The target was aminoglycoside N(3)-acetyltransferase.

Target sequence: MTQDLPHTTATLATDLRNLGLTGGDVVLVHSAVAAIGFVAGHVQAVAEALLTVLGPHGTLIVPTHTPNNTDPATWERPPVPETWWPVIREQSPGFDPQRTPSRWMGALSETIRTWPGTLRSTHPETSFAAIGPLAATITADHPLHDGLGDRSPLGALYRADGKVLLLGCDHANNTSLHLAECRQPDPPAEPHGAAVRNPDGTSTWHTWTSPVADETDFDDIGRAYEKTGPVTTGRVGNATTRLMPQRALVDFATTWITQNRTT

Starting nanobody, numbered sequentially along the chain: EVQLVESGGGVVQPGRSLRLSCAASGFTLRRFSMHWVRQAPGKGLEWIGNIIIGGGTKYNPSLKSLVTISRDDSTNTLYLQMNSLRAEDTAIYYCARLVRIGGIVYFSYWGKGTLVTVSS

Modelled complex:
């Protein structure tokens, strides 16, 4: 990695503004922070740059998913021993929006999840965190059966006509494309399970069904979208970064999936 | 119940070709993206490639010229064609259906694997 100077909160904020992020925006950020390069103040400076550009009237959203709080029967092959499954289901502390760390969502997501004033939705697998004036609206009413659909924070972002920022990552990480999957007629579905913490401190094992999430062709969807759809590409630090309206993206992807997944 | 059953493994001489099969039941194969993965003795899992719902394929760059993934919708079967086999291709080969969100595997369905031994 070769840099003349470290990136800073101020230089990253300039890069974000040049890309088209502005005060008052409502934005869902997916990030690979390492792609930015060296930043004075590390991930804290990245978070501060985003919040500085958005200002007091903007809302920042990050994924705070917990894939390690799921049914042990579905973990890697071989997962933990089968004799452990009932113990894990019955005796895990359960998902708690305040206590449960996110897993594998990147350093920015966890930094924002713990930022003062951040709110988090209650889905035990696919929660999102948000800070700003629309945070309560974005994170409200996240039902088990609709973790990535119209009743999730992805749907709330769609209704707010918000934006998606892919900071140093590509459309394979573009979670908003799952909303297009959920909007298909009769999408295939699968069972899910997770422990959820009750108000009294006990936990309950919940099961539900949700549409299958299949990101395998998301880079293809993204490439097709970028040929004609609104997207701004530029650099934030060293990171190739894309900013796009979420509604335009999801509308395009909904049609694309209908046309291309029915061979 | 979702099941994946690999077959076609065995002992094969270097330089030869081999086609592995993965019979799927409990779901319609063409409605899901499918993957082939292998594990050599004492090594971690190595991704070989995938076939997406529309039929497109992508491969591990180190294996791209040596393998082909295909499927037969009429028999609900996934295939891995391997050519010019070498001793380092000795491994247990698995087919898998993965649920991924944001690049992260949430849960997966795997076959039991089929052993390929490349040996004189």

All structures and binding effects described here were computed rather than measured.

## Trial 1: R100N+S108R

In the binder's CDR3 loop, R100 rested against target E215, and S108 shared a backbone hydrogen bond with target T74. The prediction for R100N+S108R was a severe impairment of binding, so the starting design stayed.

The mutant could not be placed reliably on the target, which left no contacts to explain the loss.

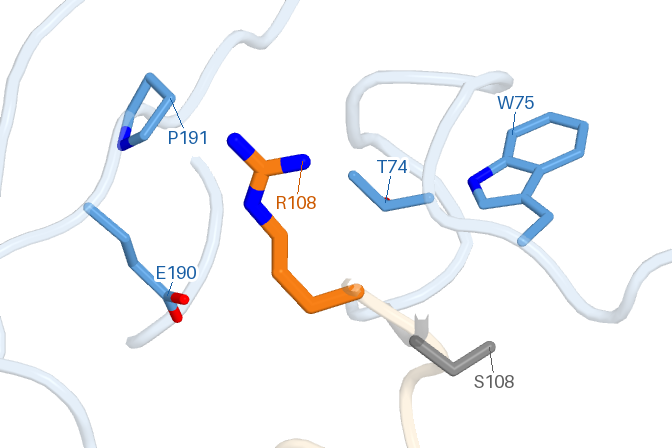
S108R near target T74, W75, E190 and P191, with the old side chain in gray, the new one in orange and target residues in blue. Throughout, dashed lines are the polar contacts of just the one model drawn; the text counts only contacts that most of the models share.

## Trial 2: R100S+I101L

The binder was altered at R100, beside target E215, and at neighboring I101, which nestled against target L148, H178 and A213. Its predicted grip loosened drastically, and the pair was dropped.

Again, no dependable bound structure emerged. Leucine keeps isoleucine's greasy character but branches differently, so either the changed shape or the missing arginine may have mattered.

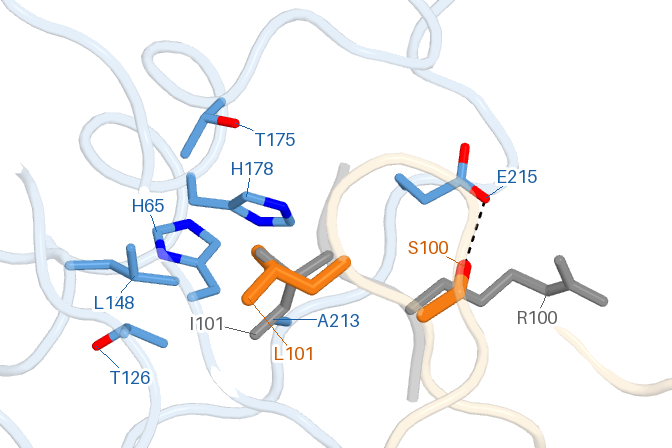
R100S+I101L with target L148, H178, A213 and E215.

## Trial 3: G54R+G103L

Binder G54 in CDR2 grazed target N260, while G103 in CDR3 hydrogen-bonded through its backbone to target E215. G54R+G103L amounted to a major downgrade in predicted binding and was discarded.

The binding position was too uncertain to interpret. Glycine allows backbone shapes that other residues resist, but neither mutation could be singled out.

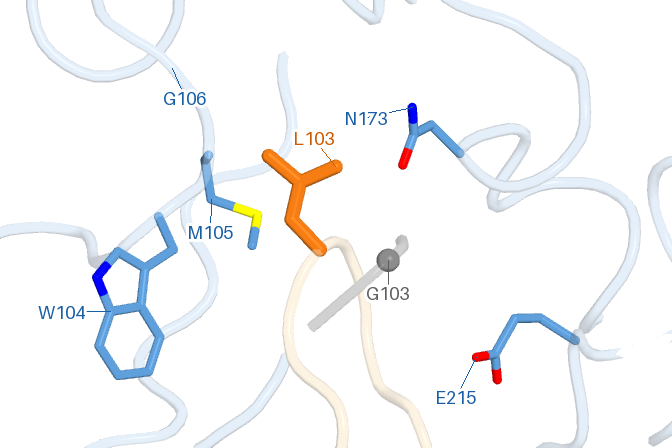
G103L with target W104, M105, N173 and E215.

## Trial 4: I104V+F107Q

In CDR3, binder I104 lay against target P67 and W104, and binder F107 against target T74, E190 and H192. Compared with the best design so far, I104V+F107Q was predicted to make a better binder, and both mutations were carried forward.

The smaller V104 kept the same partners. Q107 still touched target T74 and added hydrogen bonds to H192 and the backbone of P191. Elsewhere, binder R100 gained a salt bridge with target E215. Glutamine may suit this polar patch better than phenylalanine, though its effect was not isolated.

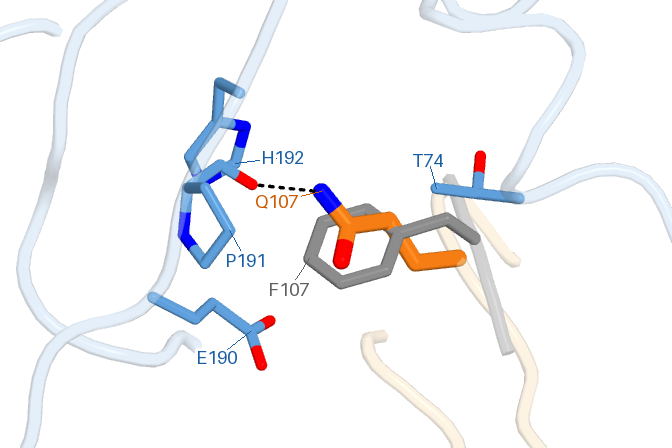
F107Q with target T74, E190, P191 and H192.

## Trial 5: V99N+Q107H

Binder V99 in CDR3 only brushed target E190 and A213, while Q107 held its hydrogen bonds to target P191 and H192. Once V99N+Q107H was introduced, the modelled interaction persisted essentially unaltered. The pair was not kept.

N99 hydrogen-bonded to target E190, whereas H107 lost glutamine's bonds and retained only the contact with target T74. A gain and a loss may have cancelled.

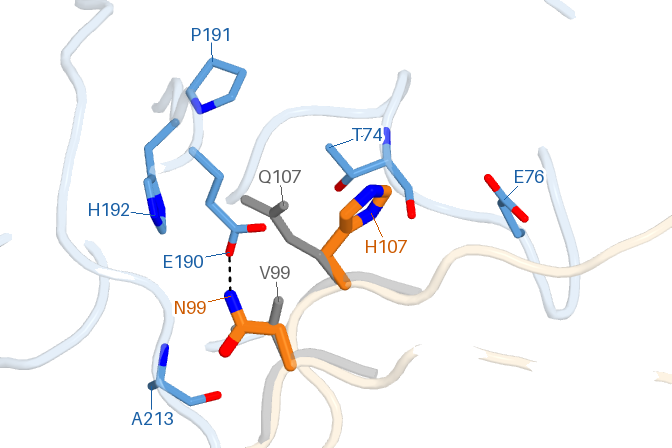
V99N+Q107H with target T74, E190, P191, H192 and A213.

## Trial 6: R97H+I101N+V104M

In CDR3, R97 formed a salt bridge with target E190, I101 sat against target L148, H178 and A213, and V104 met target P67 and W104. Computed binding for R97H+I101N+V104M was far weaker, and the set was rejected.

H97 replaced the salt bridge with a hydrogen bond. N101 traded its packing for a hydrogen bond to target H65, and M104 lost target P67. Giving up both charge pairing and nonpolar contact probably cost more than the new bonds returned.

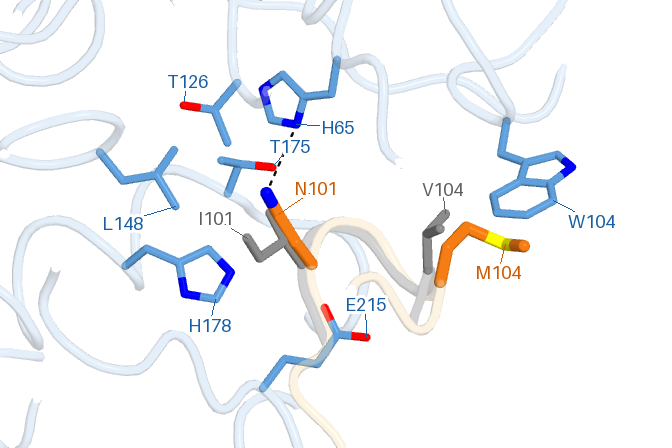
I101N+V104M with target H65, W104, L148 and H178.

## Trial 7: I101L+G102N

Binder I101 occupied the patch around target L148, and the adjacent G102 made backbone hydrogen bonds to target N173 and E215. I101L+G102N came out as a probable impairment of binding, leaving the best design so far unchanged.

L101 kept isoleucine's partners. N102 preserved the backbone bonds, reached target M105 and hydrogen-bonded to target H65 and T175. However, binder R100 lost its salt bridge to target E215, and binder Y106 lost contact with target T126. The loop may have accommodated the new side chains at a cost to its overall fit.

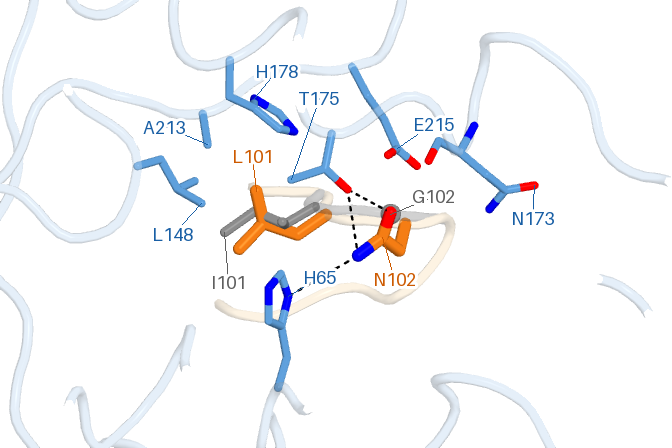
I101L+G102N with target H65, L148, N173, T175 and E215.

## Trial 8: S33T+S108G

This trial altered CDR1's S33, which hydrogen-bonded to target D214 through both backbone and side chain and touched T216. It also changed CDR3's S108, by now only skimming target T74 and E76. The binder's modelled grip became much looser, and neither mutation was retained.

T33 lost the backbone bond to target D214 but kept the other contacts, while G108 gained a backbone bond with target T74. Threonine's extra methyl may have displaced CDR1, or glycine may have made CDR3 too flexible. The contacts alone did not explain so large a drop.

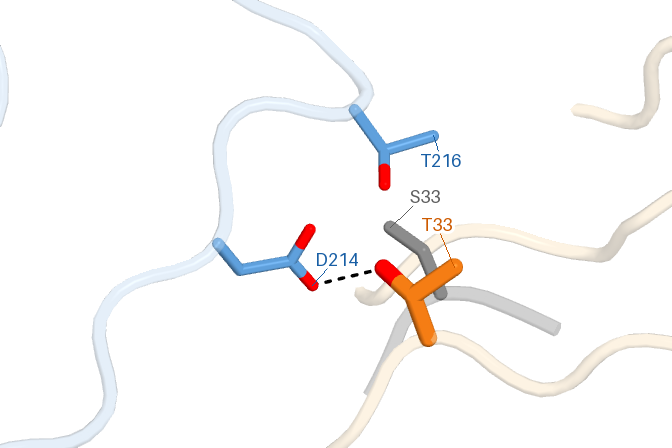
S33T with target D214 and T216.

## Trial 9: V99S+G102H

Binder V99 made only glancing contact with target E190 and A213, and G102 held target N173 and E215 through its backbone. V99S+G102H was an upgrade to predicted binding and became the best design so far.

S99 hydrogen-bonded to target E190. H102 kept the backbone bond to target E215, settled against target H30, P63, M105 and N173, and hydrogen-bonded to H30. The ring plausibly filled space that glycine left empty, reaching residues that asparagine had not, although serine may share the credit. Binder R100 lost its salt bridge here too, suggesting that this bridge was dispensable.

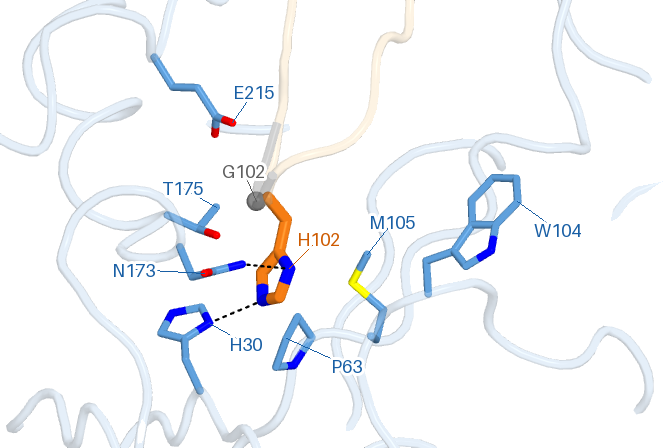
G102H with target H30, P63, M105, N173 and E215.

## Trial 10: R100Q+V104Y+S108P

Binder R100 touched target E215 and shared a backbone bond with A213. V104 leaned on target P67 and W104, and S108 lay at the fringe of target T74 and E76. Against the best design so far, R100Q+V104Y+S108P was predicted to give a much poorer binder and was set aside.

Q100 and Y104 kept their predecessors' partners, and P108 pressed against target T74, so the contacts offered little explanation. Tyrosine's bulk or proline's rigidity may have strained the loop, and removing arginine's charge beside a glutamate could also have hurt.

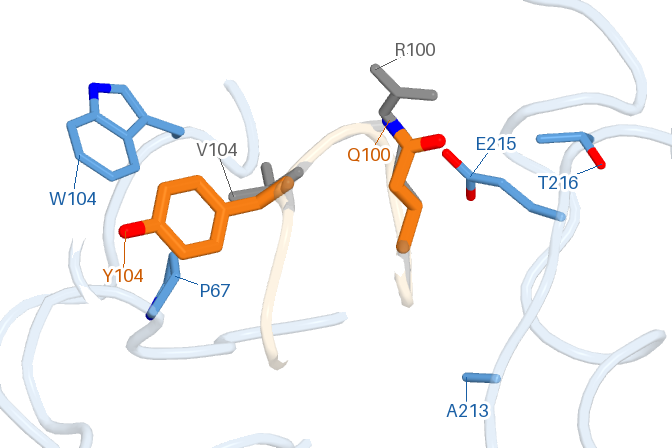
R100Q+V104Y with target P67, W104, A213 and E215.

## Trial 11: R31M+S99N

In CDR1, binder R31 hydrogen-bonded to the backbone of target D186 and lay against P188. Binder S99 bonded to target E190. With R31M+S99N in place, the predicted interaction weakened, and the pair was dropped.

N99 preserved the bond to target E190, but M31 found no lasting contact. Losing the arginine's attachment seems the likelier cause, though it was not tested alone.

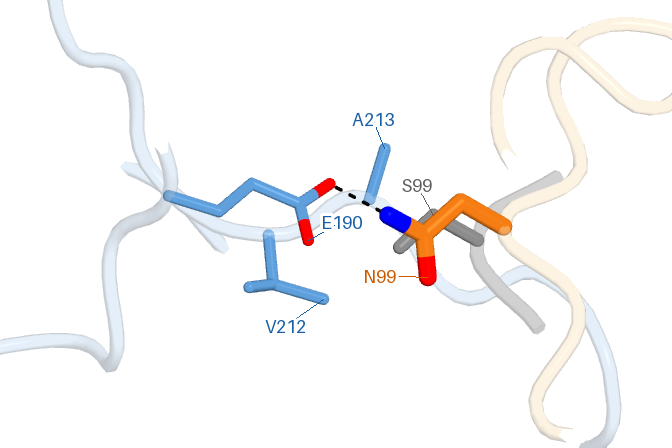
S99N with target E190, V212 and A213.

## Trial 12: I52K+I53V+Y106F

In CDR2, I52 touched target T216 and D217, and I53 touched target R261. CDR3's Y106 contacted target P67, E125 and T126, with a hydrogen bond to the E125 backbone. The computation for I52K+I53V+Y106F gave tighter binding, and all three mutations were adopted.

K52 stayed against target D217 and formed a salt bridge with D220, while binder K58 lost both its own bridge to that residue and an unfavorable approach to target R223. V53 still met target R261, and F106 lay against target H65, P67 and E125 without the hydrogen bond. Lysine probably suited its acidic surroundings better than isoleucine, but any of the three mutations could have contributed.

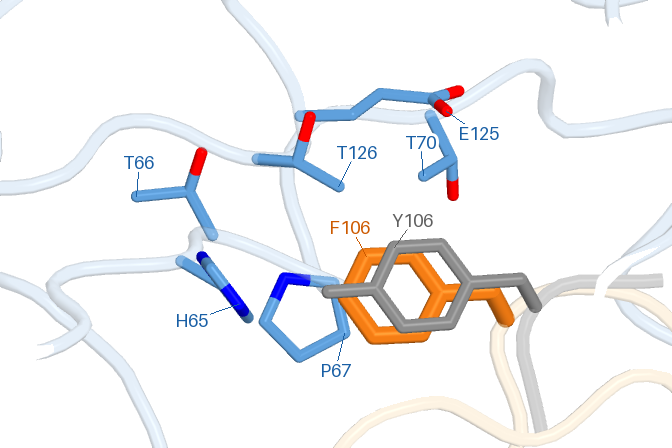
Y106F with target H65, P67, E125 and T126.

## Trial 13: K52I+G103F+V104I

Binder K52 was paired with target D220, G103 made its backbone bond to target E215, and V104 rested on target P67 and W104. The forecast for K52I+G103F+V104I was a large impairment of binding, so the set was not kept.

I52 gave up the salt bridge, I104 kept valine's partners, and F103 added contact with target A172 and N173. Nearby, binder H102 lost target P63 and binder F106 lost target H65. The missing charge and a shifted CDR3 may both have played a part.

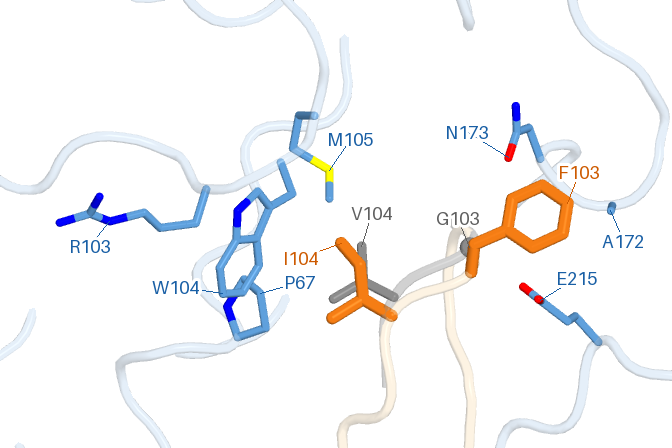
G103F+V104I with target P67, W104, A172, N173 and E215.

## Trial 14: R30S+G103H

The binder was changed at CDR1's R30, which scarcely reached target T263, and at G103, backbone-bonded to target E215. Its predicted grip stayed about as it was, and the mutations were not adopted.

S30 made no stable contact. H103 kept the backbone bond, touched target A172 and hydrogen-bonded to N173. This position could apparently hold a large side chain, perhaps more readily a polar one, but the pair brought no net benefit.

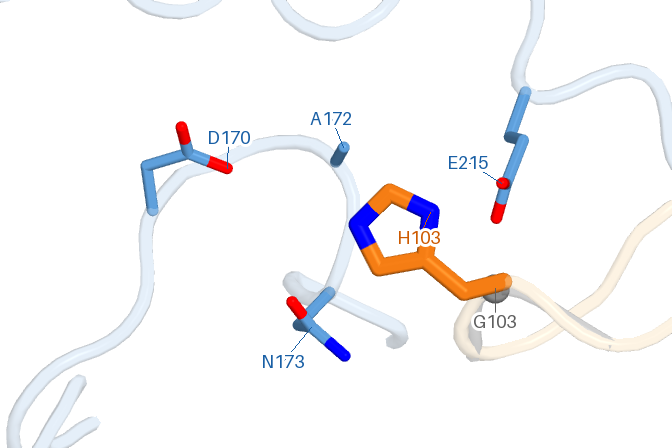
G103H with target D170, A172, N173 and E215.

## The final design

The best design overall came from trial 12 and carried I52K+I53V+V99S+G102H+I104V+Y106F+F107Q. It was predicted to bind far better than the starting nanobody, with a confidently modelled interface.

Final sequence: EVQLVESGGGVVQPGRSLRLSCAASGFTLRRFSMHWVRQAPGKGLEWIGNIKVGGGTKYNPSLKSLVTISRDDSTNTLYLQMNSLRAEDTAIYYCARLSRIHGVVFQSYWGKGTLVTVSS

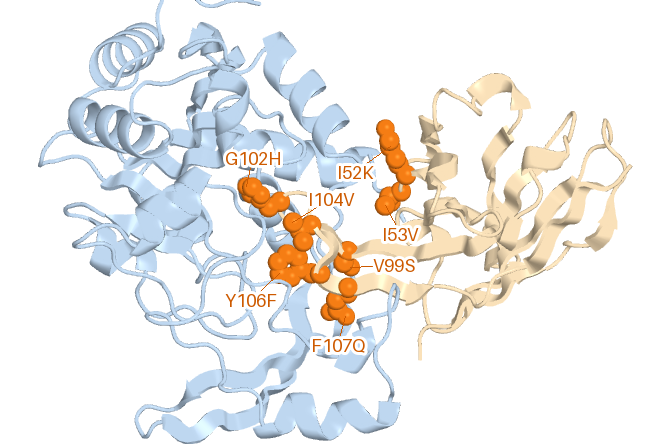
The whole final complex, with the target in pale blue, the binder in pale orange and side chains that differ from the start as orange spheres.

## What this target wants

The predictions favored a CDR3 that mixes nonpolar packing with well-placed polar groups. For packing, they favored isoleucine at 101 against target L148, H178 and A213, a compact valine at 104 against target P67 and W104, and an aromatic ring at 106. On the polar side, they favored arginine at 97 and serine at 99 facing target E190, histidine at 102 reaching target H30, and glutamine at 107 bonding to target P191 and H192. The binder's backbone at 102 and 103 anchored the loop to target E215.

Outside CDR3, the preferred design kept R31 against target D186 and P188, kept the small S33 on target D214, and placed a positive charge at 52 beside target D217 and D220.

Because mutations always came in groups, the warnings are tentative. Every variant that replaced binder R31, S33, R97, R100, I101 or S108 was predicted to bind worse, as was every one that put a large hydrophobic residue at 103 or enlarged V104. The predictions favored leaving those positions alone and adding complementary hydrogen bonds and charges around them.